Our target is a BON domain-containing protein from Streptomycetaceae, possibly just one domain of it: MADETGRLAGIVSRSDLLKPFLRRDSAIRDEIAHDVLVGTMRLAPDAISVSVAEGVVNLTGHVDERADIPVIVRLCRWVDGVVALHESINYTYDNLALDVEQPR

The starting binder was this nanobody: QVQLVESGGGLVQAGDSLRLACAASGITSSIIIMGWFRQAPGKEREYIARIFRFLPRAYYADSVKGRYTISRDNAKNTAYLQMNSLKPEDTANYYCAAVDLFPSSSEEDDFDYWGQGTQVTVSS

The predicted pose of the binder on its target:
Amino acid sequence: MADETGRLAGIVSRSDLLKPFLRRDSAIRDEIAHDVLVGTMRLAPDAISVSVAEGVVNLTGHVDERADIPVIVRLCRWVDGVVALHESINYTYDNLALDVEQPR
Amino acid sequence: QVQLVESGGGLVQAGDSLRLACAASGITSSIIIMGWFRQAPGKEREYIARIFRFLPRAYYADSVKGRYTISRDNAKNTAYLQMNSLKPEDTANYYCAAVDLFPSSSEEDDFDYWGQGTQVTVSS
Repeated sequence: MADETGRLAGIVSRSDLLKPFLRRDSAIRDEIAHDVLVGTMRLAPDAISVSVAEGVVNLTGHVDERADIPVIVRLCRWVDGVVALHESINYTYDNLALDVEQPR
Repeated sequence: QVQLVESGGGLVQAGDSLRLACAASGITSSIIIMGWFRQAPGKEREYIARIFRFLPRAYYADSVKGRYTISRDNAKNTAYLQMNSLKPEDTANYYCAAVDLFPSSSEEDDFDYWGQGTQVTVSS
């Protein structure tokens, strides 16, 4: 419990502007899966697996366009209750000049 | 490169309603969230509400739940704050803020743009 506020030192996140209680992890996961991934990003329901524990989001799976990954991450970070986000998302196409790195 | 202009503030009586508007101009296509804060004299800035432009989601601070409603008109690049059942303690300068999908220098947890504010005064 205190670790979340400690990591949020100072004016920490969108979430420190919010409630004294964390949202239930299942509500966060459902909002990300349904509203962000399917509703906004138009991904197939099984393209990205979403897990949430104590407000920490983990995204794994696959998208067609590499450029969609930072968009997904940014939108998810601003969902209410998200404390931190980690992603391991692969892609098929790299239409940006980022091909010198590695596939994701 | 984004400017936010608040309007709709004024002097009202306790129990009245008021609707604030925040119009965004400039390169607005990458704004993903608009929100409202307020600051009374001698107090810290207080978060009120925020709304996604592209999701059906709005979030509220507990202090205003049930009395305030945030909404948007994406065609006008405008967010609205409907304030009902106003109390003298709602007296403050009300600020609009926005989050860019691609921040240039801010931490991902900060609002990127801020308006100049509009004063709301609620008399008893």

Let's begin with the site, numbering each chain sequentially rather than by an antibody scheme. One helical stretch of the target presented E31, D35 and V36. Another presented V71, R74, L75 and W78, followed by V79 and D80 in a loop.

The nanobody's CDR1 rested against target L75 and W78. CDR2 reached from W78 across to the acidic residues, and CDR3 covered V71, R74 and W78. Everything you'll hear about structures and outcomes was computed, and none of it was measured. Each trial started from the best design so far, which I'll call the baseline.

The first trial evaluated F111W, in CDR3, and this binder was predicted to bind more strongly than the baseline. Phenylalanine had lain against target W78, and tryptophan kept that partner. The larger, more polar ring may have suited the spot better, though the contacts alone didn't show why. W111 was carried forward.

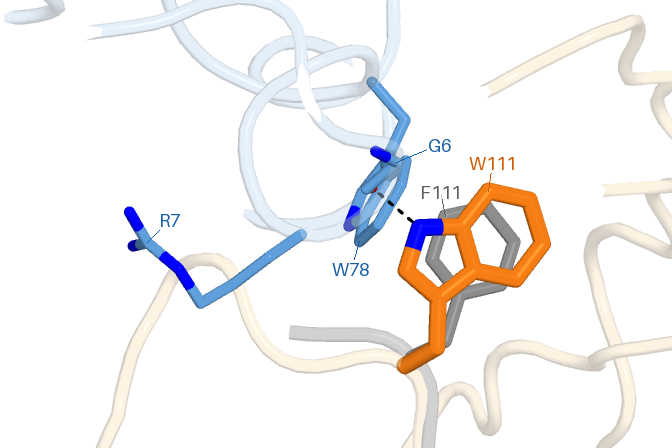
Here is F111W near target G6, R7 and W78, with the old side chain gray, the new one orange and target residues blue. Here and below, any dashes link polar atoms that lie close in one sampled model; the discussion ignores those that don't recur across predictions.

For W111Y, the computed verdict was beneficial. Tyrosine also leaned on target W78, and it came out ahead even though binder E108 lost a salt bridge to target R77. Perhaps this position preferred an aromatic ring with a polar group, which tyrosine and tryptophan both offer. Y111 joined the baseline.

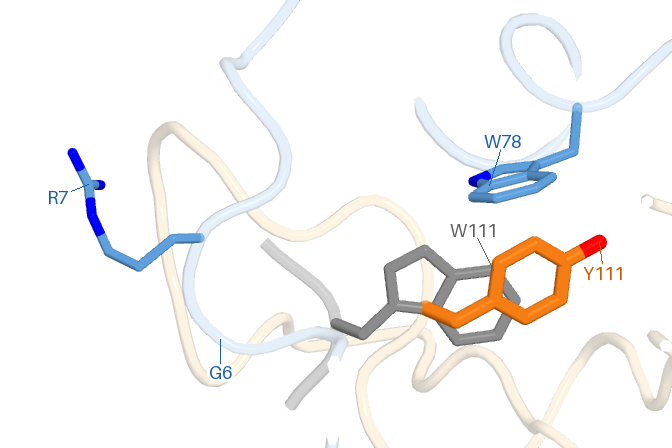
W111Y is shown with target G6, R7 and W78.

Checked in silico, Y111V looked like a large downgrade. The short, branched valine only grazed target W78, where all the aromatic residues had made proper contact. Being hydrophobic was apparently not enough without the reach of a ring, so tyrosine stayed.

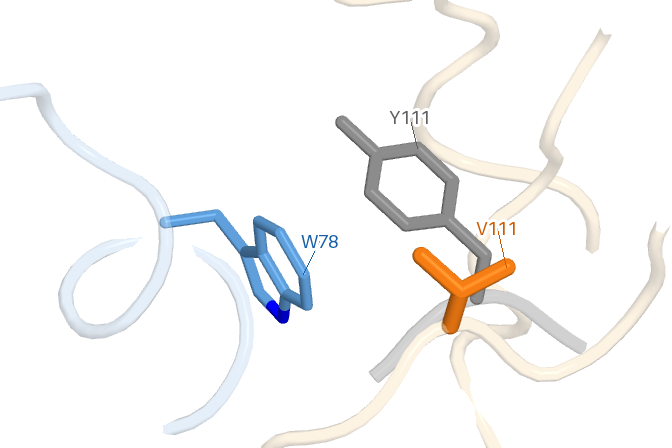
Y111V is shown beside target W78.

Next came I32E, in CDR1, and this binder was predicted to bind far more weakly. Isoleucine had rested on target L75, whereas the variant could not be placed reliably on the target. A likely reason is the cost of pulling a charged group out of water to face a leucine.

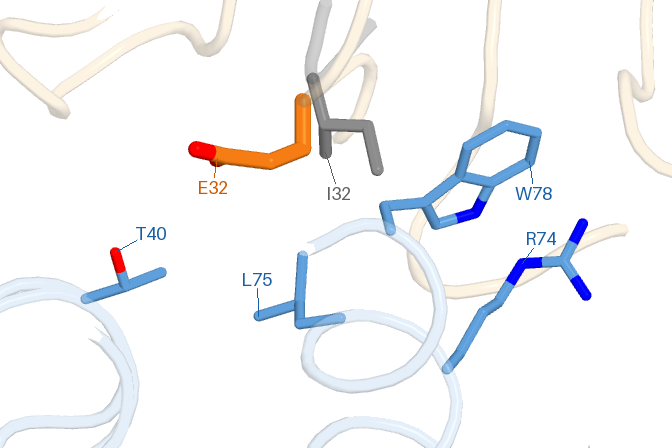
I32E appears among target T40, R74, L75 and W78.

For I33R/Y59F/D100F, which touched every CDR, the modelled verdict was strongly detrimental. In the baseline, I33 met target W78, Y59 hydrogen-bonded to target E31, and D100 had a backbone hydrogen bond with target R74. The variant had no dependable binding pose. Charge beside W78, the missing hydroxyl or added bulk in CDR3 could each have been responsible.

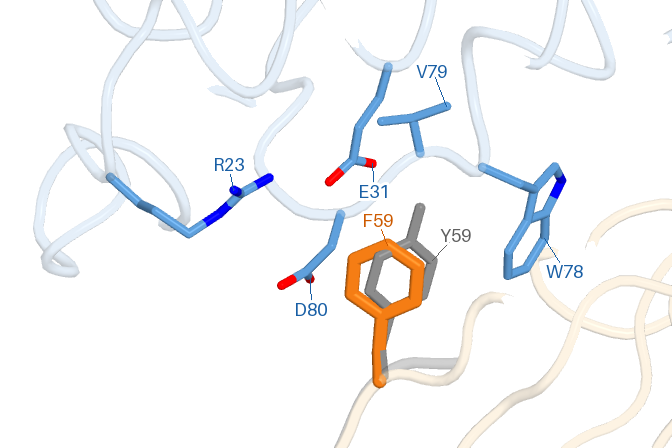
Y59F is overlaid on the earlier pose, with target R23, E31, W78, V79 and D80.

In silico, R50T/F52W/L101W looked like a major downgrade. Binder R50 had engaged target W78 and D80, F52 had touched target W78 and V79, and L101 had sat against target V71 and R74. No convincing complex emerged afterward. The tryptophans may have crowded the interface, but their effects couldn't be separated from losing the arginine.

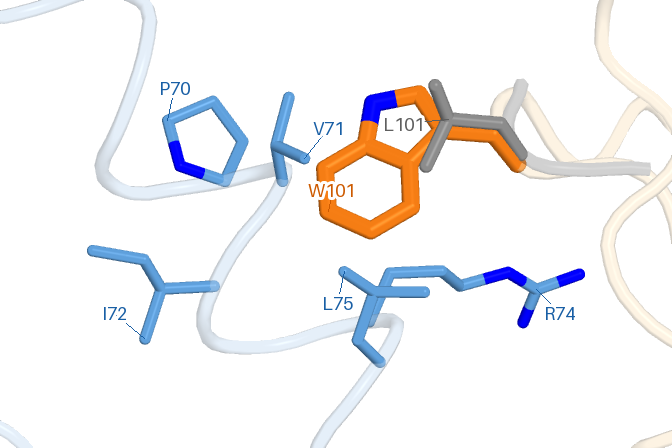
L101W is overlaid on the earlier pose, with target P70, V71, I72, R74 and L75.

The next trial evaluated Y59L, in CDR2, and predicted binding was much weaker than the baseline's. Tyrosine had done two jobs, lying against target V79 and D80 while hydrogen-bonding to target E31. Leucine has neither a flat ring nor a hydroxyl, which may be why the binder's placement became uncertain.

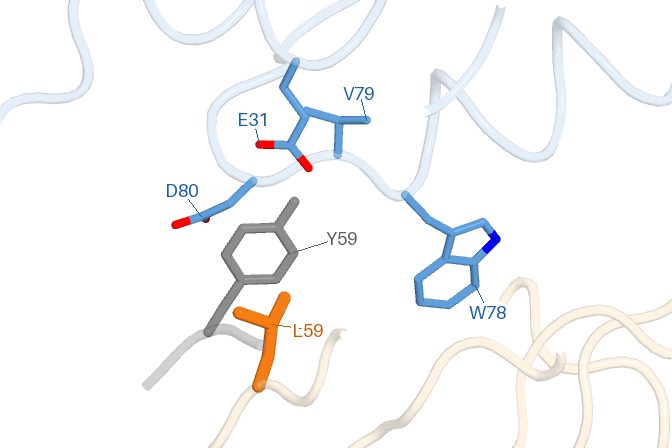
Y59L is shown with target E31, W78, V79 and D80.

For R57K/Y59N/Y111F, the computed verdict was heavily detrimental. Binder R57 had formed salt bridges with target E31 and D35. Lysine still touched E31, but lost those bridges and sat near the target's R23, another positive charge. N59 hardly reached target D80, while F111 stayed against target W78. The binder shifted, and its P56 left target D35. I suspect the disrupted CDR2 contacts, although phenylalanine at 111 had already fared worse than tyrosine.

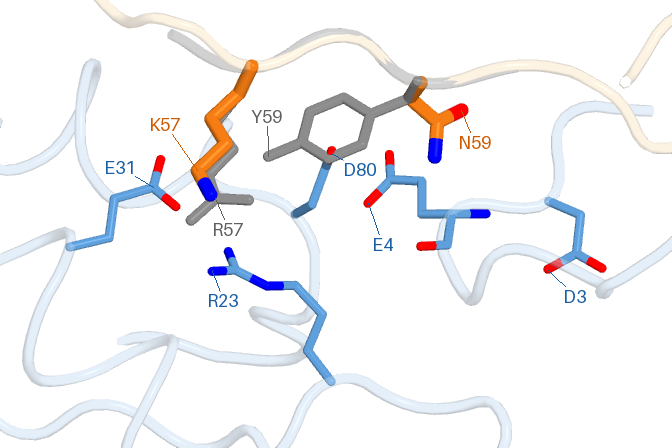
R57K and Y59N are shown with target D3, E4, R23, E31 and D80, the old binder overlaid on the new pose.

Checked computationally, Y59W looked like a steep downgrade. Tyrosine's contacts with target E31, V79 and D80 gave way to an unreliable pose. So aromatic character alone didn't suffice here. Taken with the leucine result, this suggested that tyrosine's particular shape, its hydroxyl or both mattered.

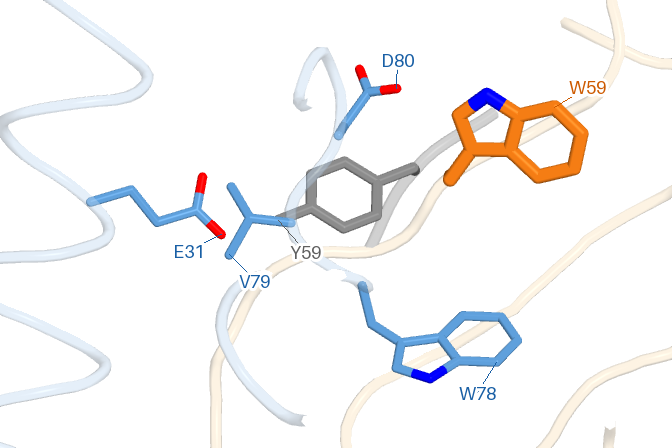
Y59W appears with target E31, W78, V79 and D80.

With L55Q, also in CDR2, the binder was expected to bind more weakly. Baseline leucine lay across target D35, V36 and T40. Glutamine kept D35 and hydrogen-bonded to T40, but let go of V36. Nearby, binder Y59 gained packing against target E31, and binder P56 lost target D35. The new hydrogen bond apparently didn't repay the lost nonpolar contact.

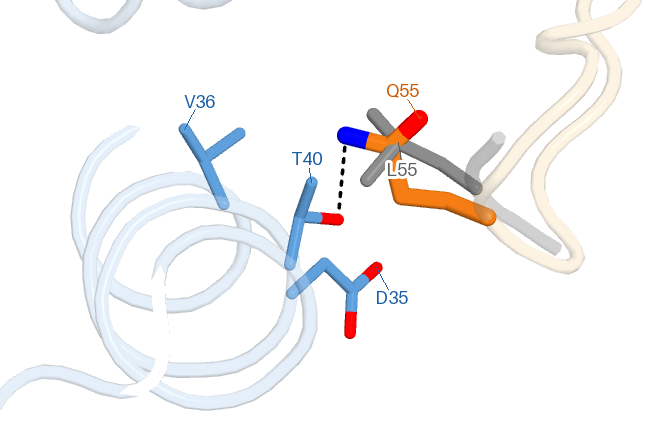
L55Q is shown with target D35, V36 and T40.

For I32W, the modelled verdict was severely detrimental. Tryptophan kept isoleucine's contact with target L75 and also reached target T40, but the binder moved. Its L101 picked up target L75, while its L55 and P56 came away from target V36 and D35, respectively. The big ring plausibly pushed CDR2 out of place.

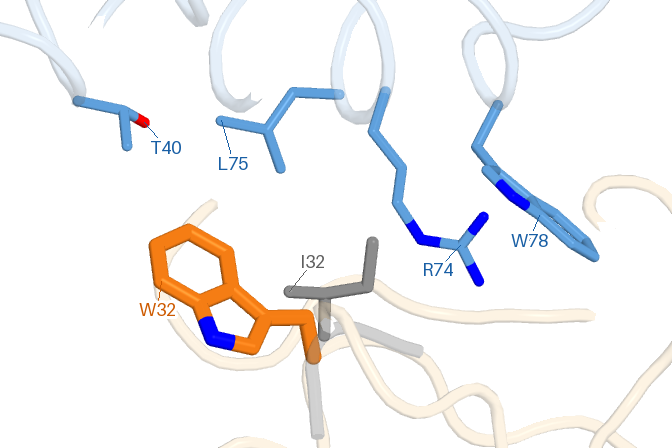
I32W appears among target T40, R74, L75 and W78.

In silico, the CDR3 combination L101K/D109Y/D110P looked like a large downgrade. L101 had rested on target V71 and R74, whereas D109 had no consistent partner and D110 just brushed target W78. The variant found no trustworthy pose. Lysine may have repelled R74, or proline may have distorted the loop, but no mutation was isolated.

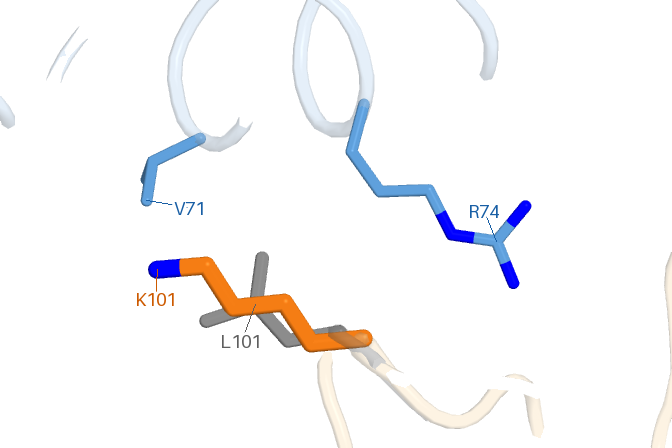
L101K is overlaid on the earlier pose, with target V71 and R74.

Then E108I was evaluated, and predicted binding was weaker than the baseline's. This CDR3 glutamate had no persistent target contact in the baseline, while isoleucine gained a backbone hydrogen bond with target R74. The contacts didn't explain the loss.

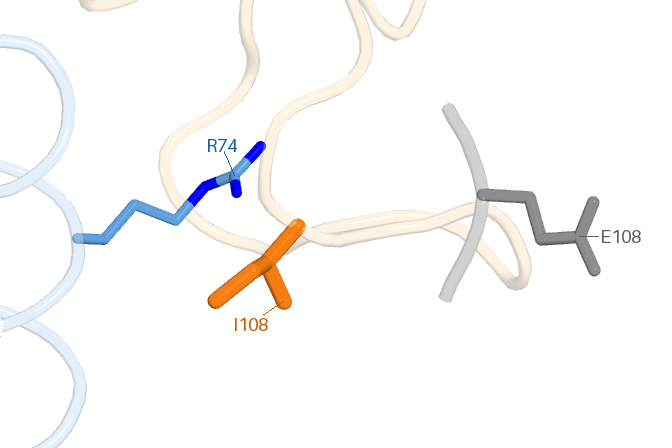
E108I is shown with target R74, the old binder overlaid on the new pose.

For P103M, the computed verdict was strongly detrimental. Proline had nestled against target R74. That packing gave way to backbone hydrogen bonds linking R74 with binder M103 and L101, and binder P56 lost target D35. Proline restricts the backbone, so it may have held CDR3 in a useful shape.

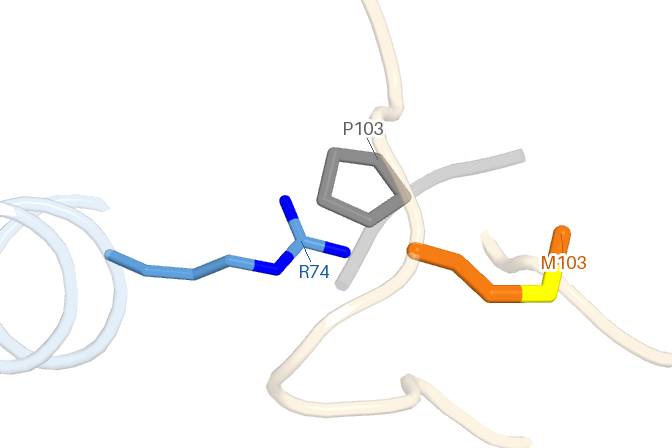
P103M is shown beside target R74.

Checked in silico, R50N looked like a severe downgrade. This CDR2 arginine had lain against target W78, hydrogen-bonded to its backbone and formed a salt bridge with target D80. Asparagine, short and neutral, probably couldn't cover those roles, and the complex had no reliable arrangement.

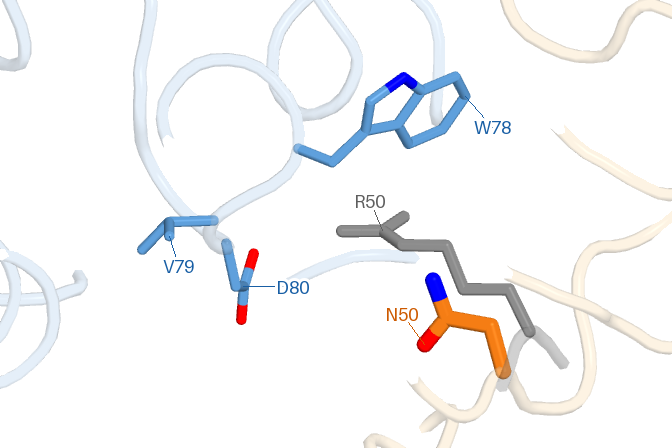
R50N appears with target W78, V79 and D80.

With R57H, the binder was predicted to bind more weakly. Histidine still touched target E31 and hydrogen-bonded to target D35, but arginine's salt bridges to both were gone. Histidine is shorter and mostly uncharged, so it was presumably a poorer match for this acidic patch.

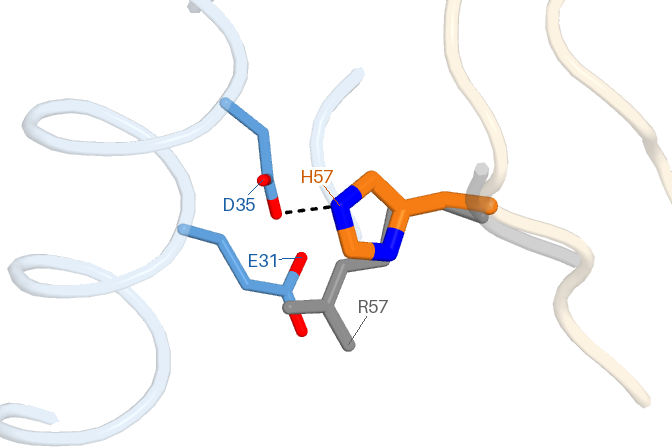
R57H is shown with target E31 and D35.

For I33V/L55Y/S104R, the modelled verdict was beneficial. Valine preserved isoleucine's contact with target W78, and binder position 104 had no consistent partner before or after. Y55 kept target D35 and V36, and added packing and a hydrogen bond with target E31. It gave up target T40, which binder F54 now touched, while binder P56 lost D35. Unlike glutamine, tyrosine added a polar contact without sacrificing V36. That is a tempting explanation, but the mutations arrived together, and all were kept.

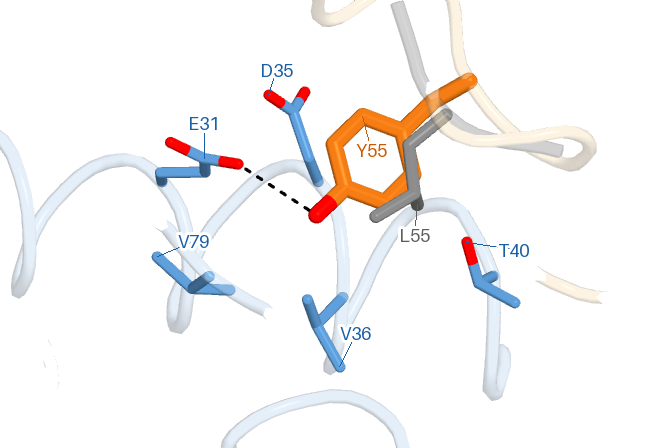
L55Y is shown with target E31, D35, V36, T40 and V79, the old binder overlaid on the new pose.

That made I33V/L55Y/S104R/F111Y the best design overall. Its interface was modelled with confidence, and it was predicted to bind far better than the starting nanobody: QVQLVESGGGLVQAGDSLRLACAASGITSSIIVMGWFRQAPGKEREYIARIFRFYPRAYYADSVKGRYTISRDNAKNTAYLQMNSLKPEDTANYYCAAVDLFPRSSEEDDYDYWGQGTQVTVSS

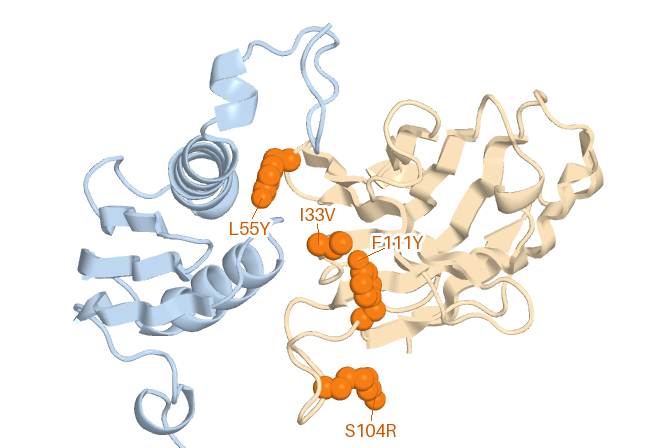
The whole final complex shows the target in pale blue and the binder in pale orange, with the I33V/L55Y/S104R/F111Y side chains as orange spheres.

So what did this target want from a binder? Around target W78, the predictions favored an aromatic residue at 111, with tyrosine the best tried, and isoleucine or valine at 33. Against target L75, they favored isoleucine at 32 over a charged or bulky replacement. Along the target's acidic E31, D35 and D80, they favored arginines at 50 and 57 and tyrosine at 59, with a residue at 55 that still covered target V36. Near target R74, they favored keeping the binder's P103 and E108, and probably L101, which was only changed alongside other residues.

The things to avoid, by these predictions, were shortening the arginines, replacing Y59, putting a small side chain at 111, and trading snug packing for an extra hydrogen bond.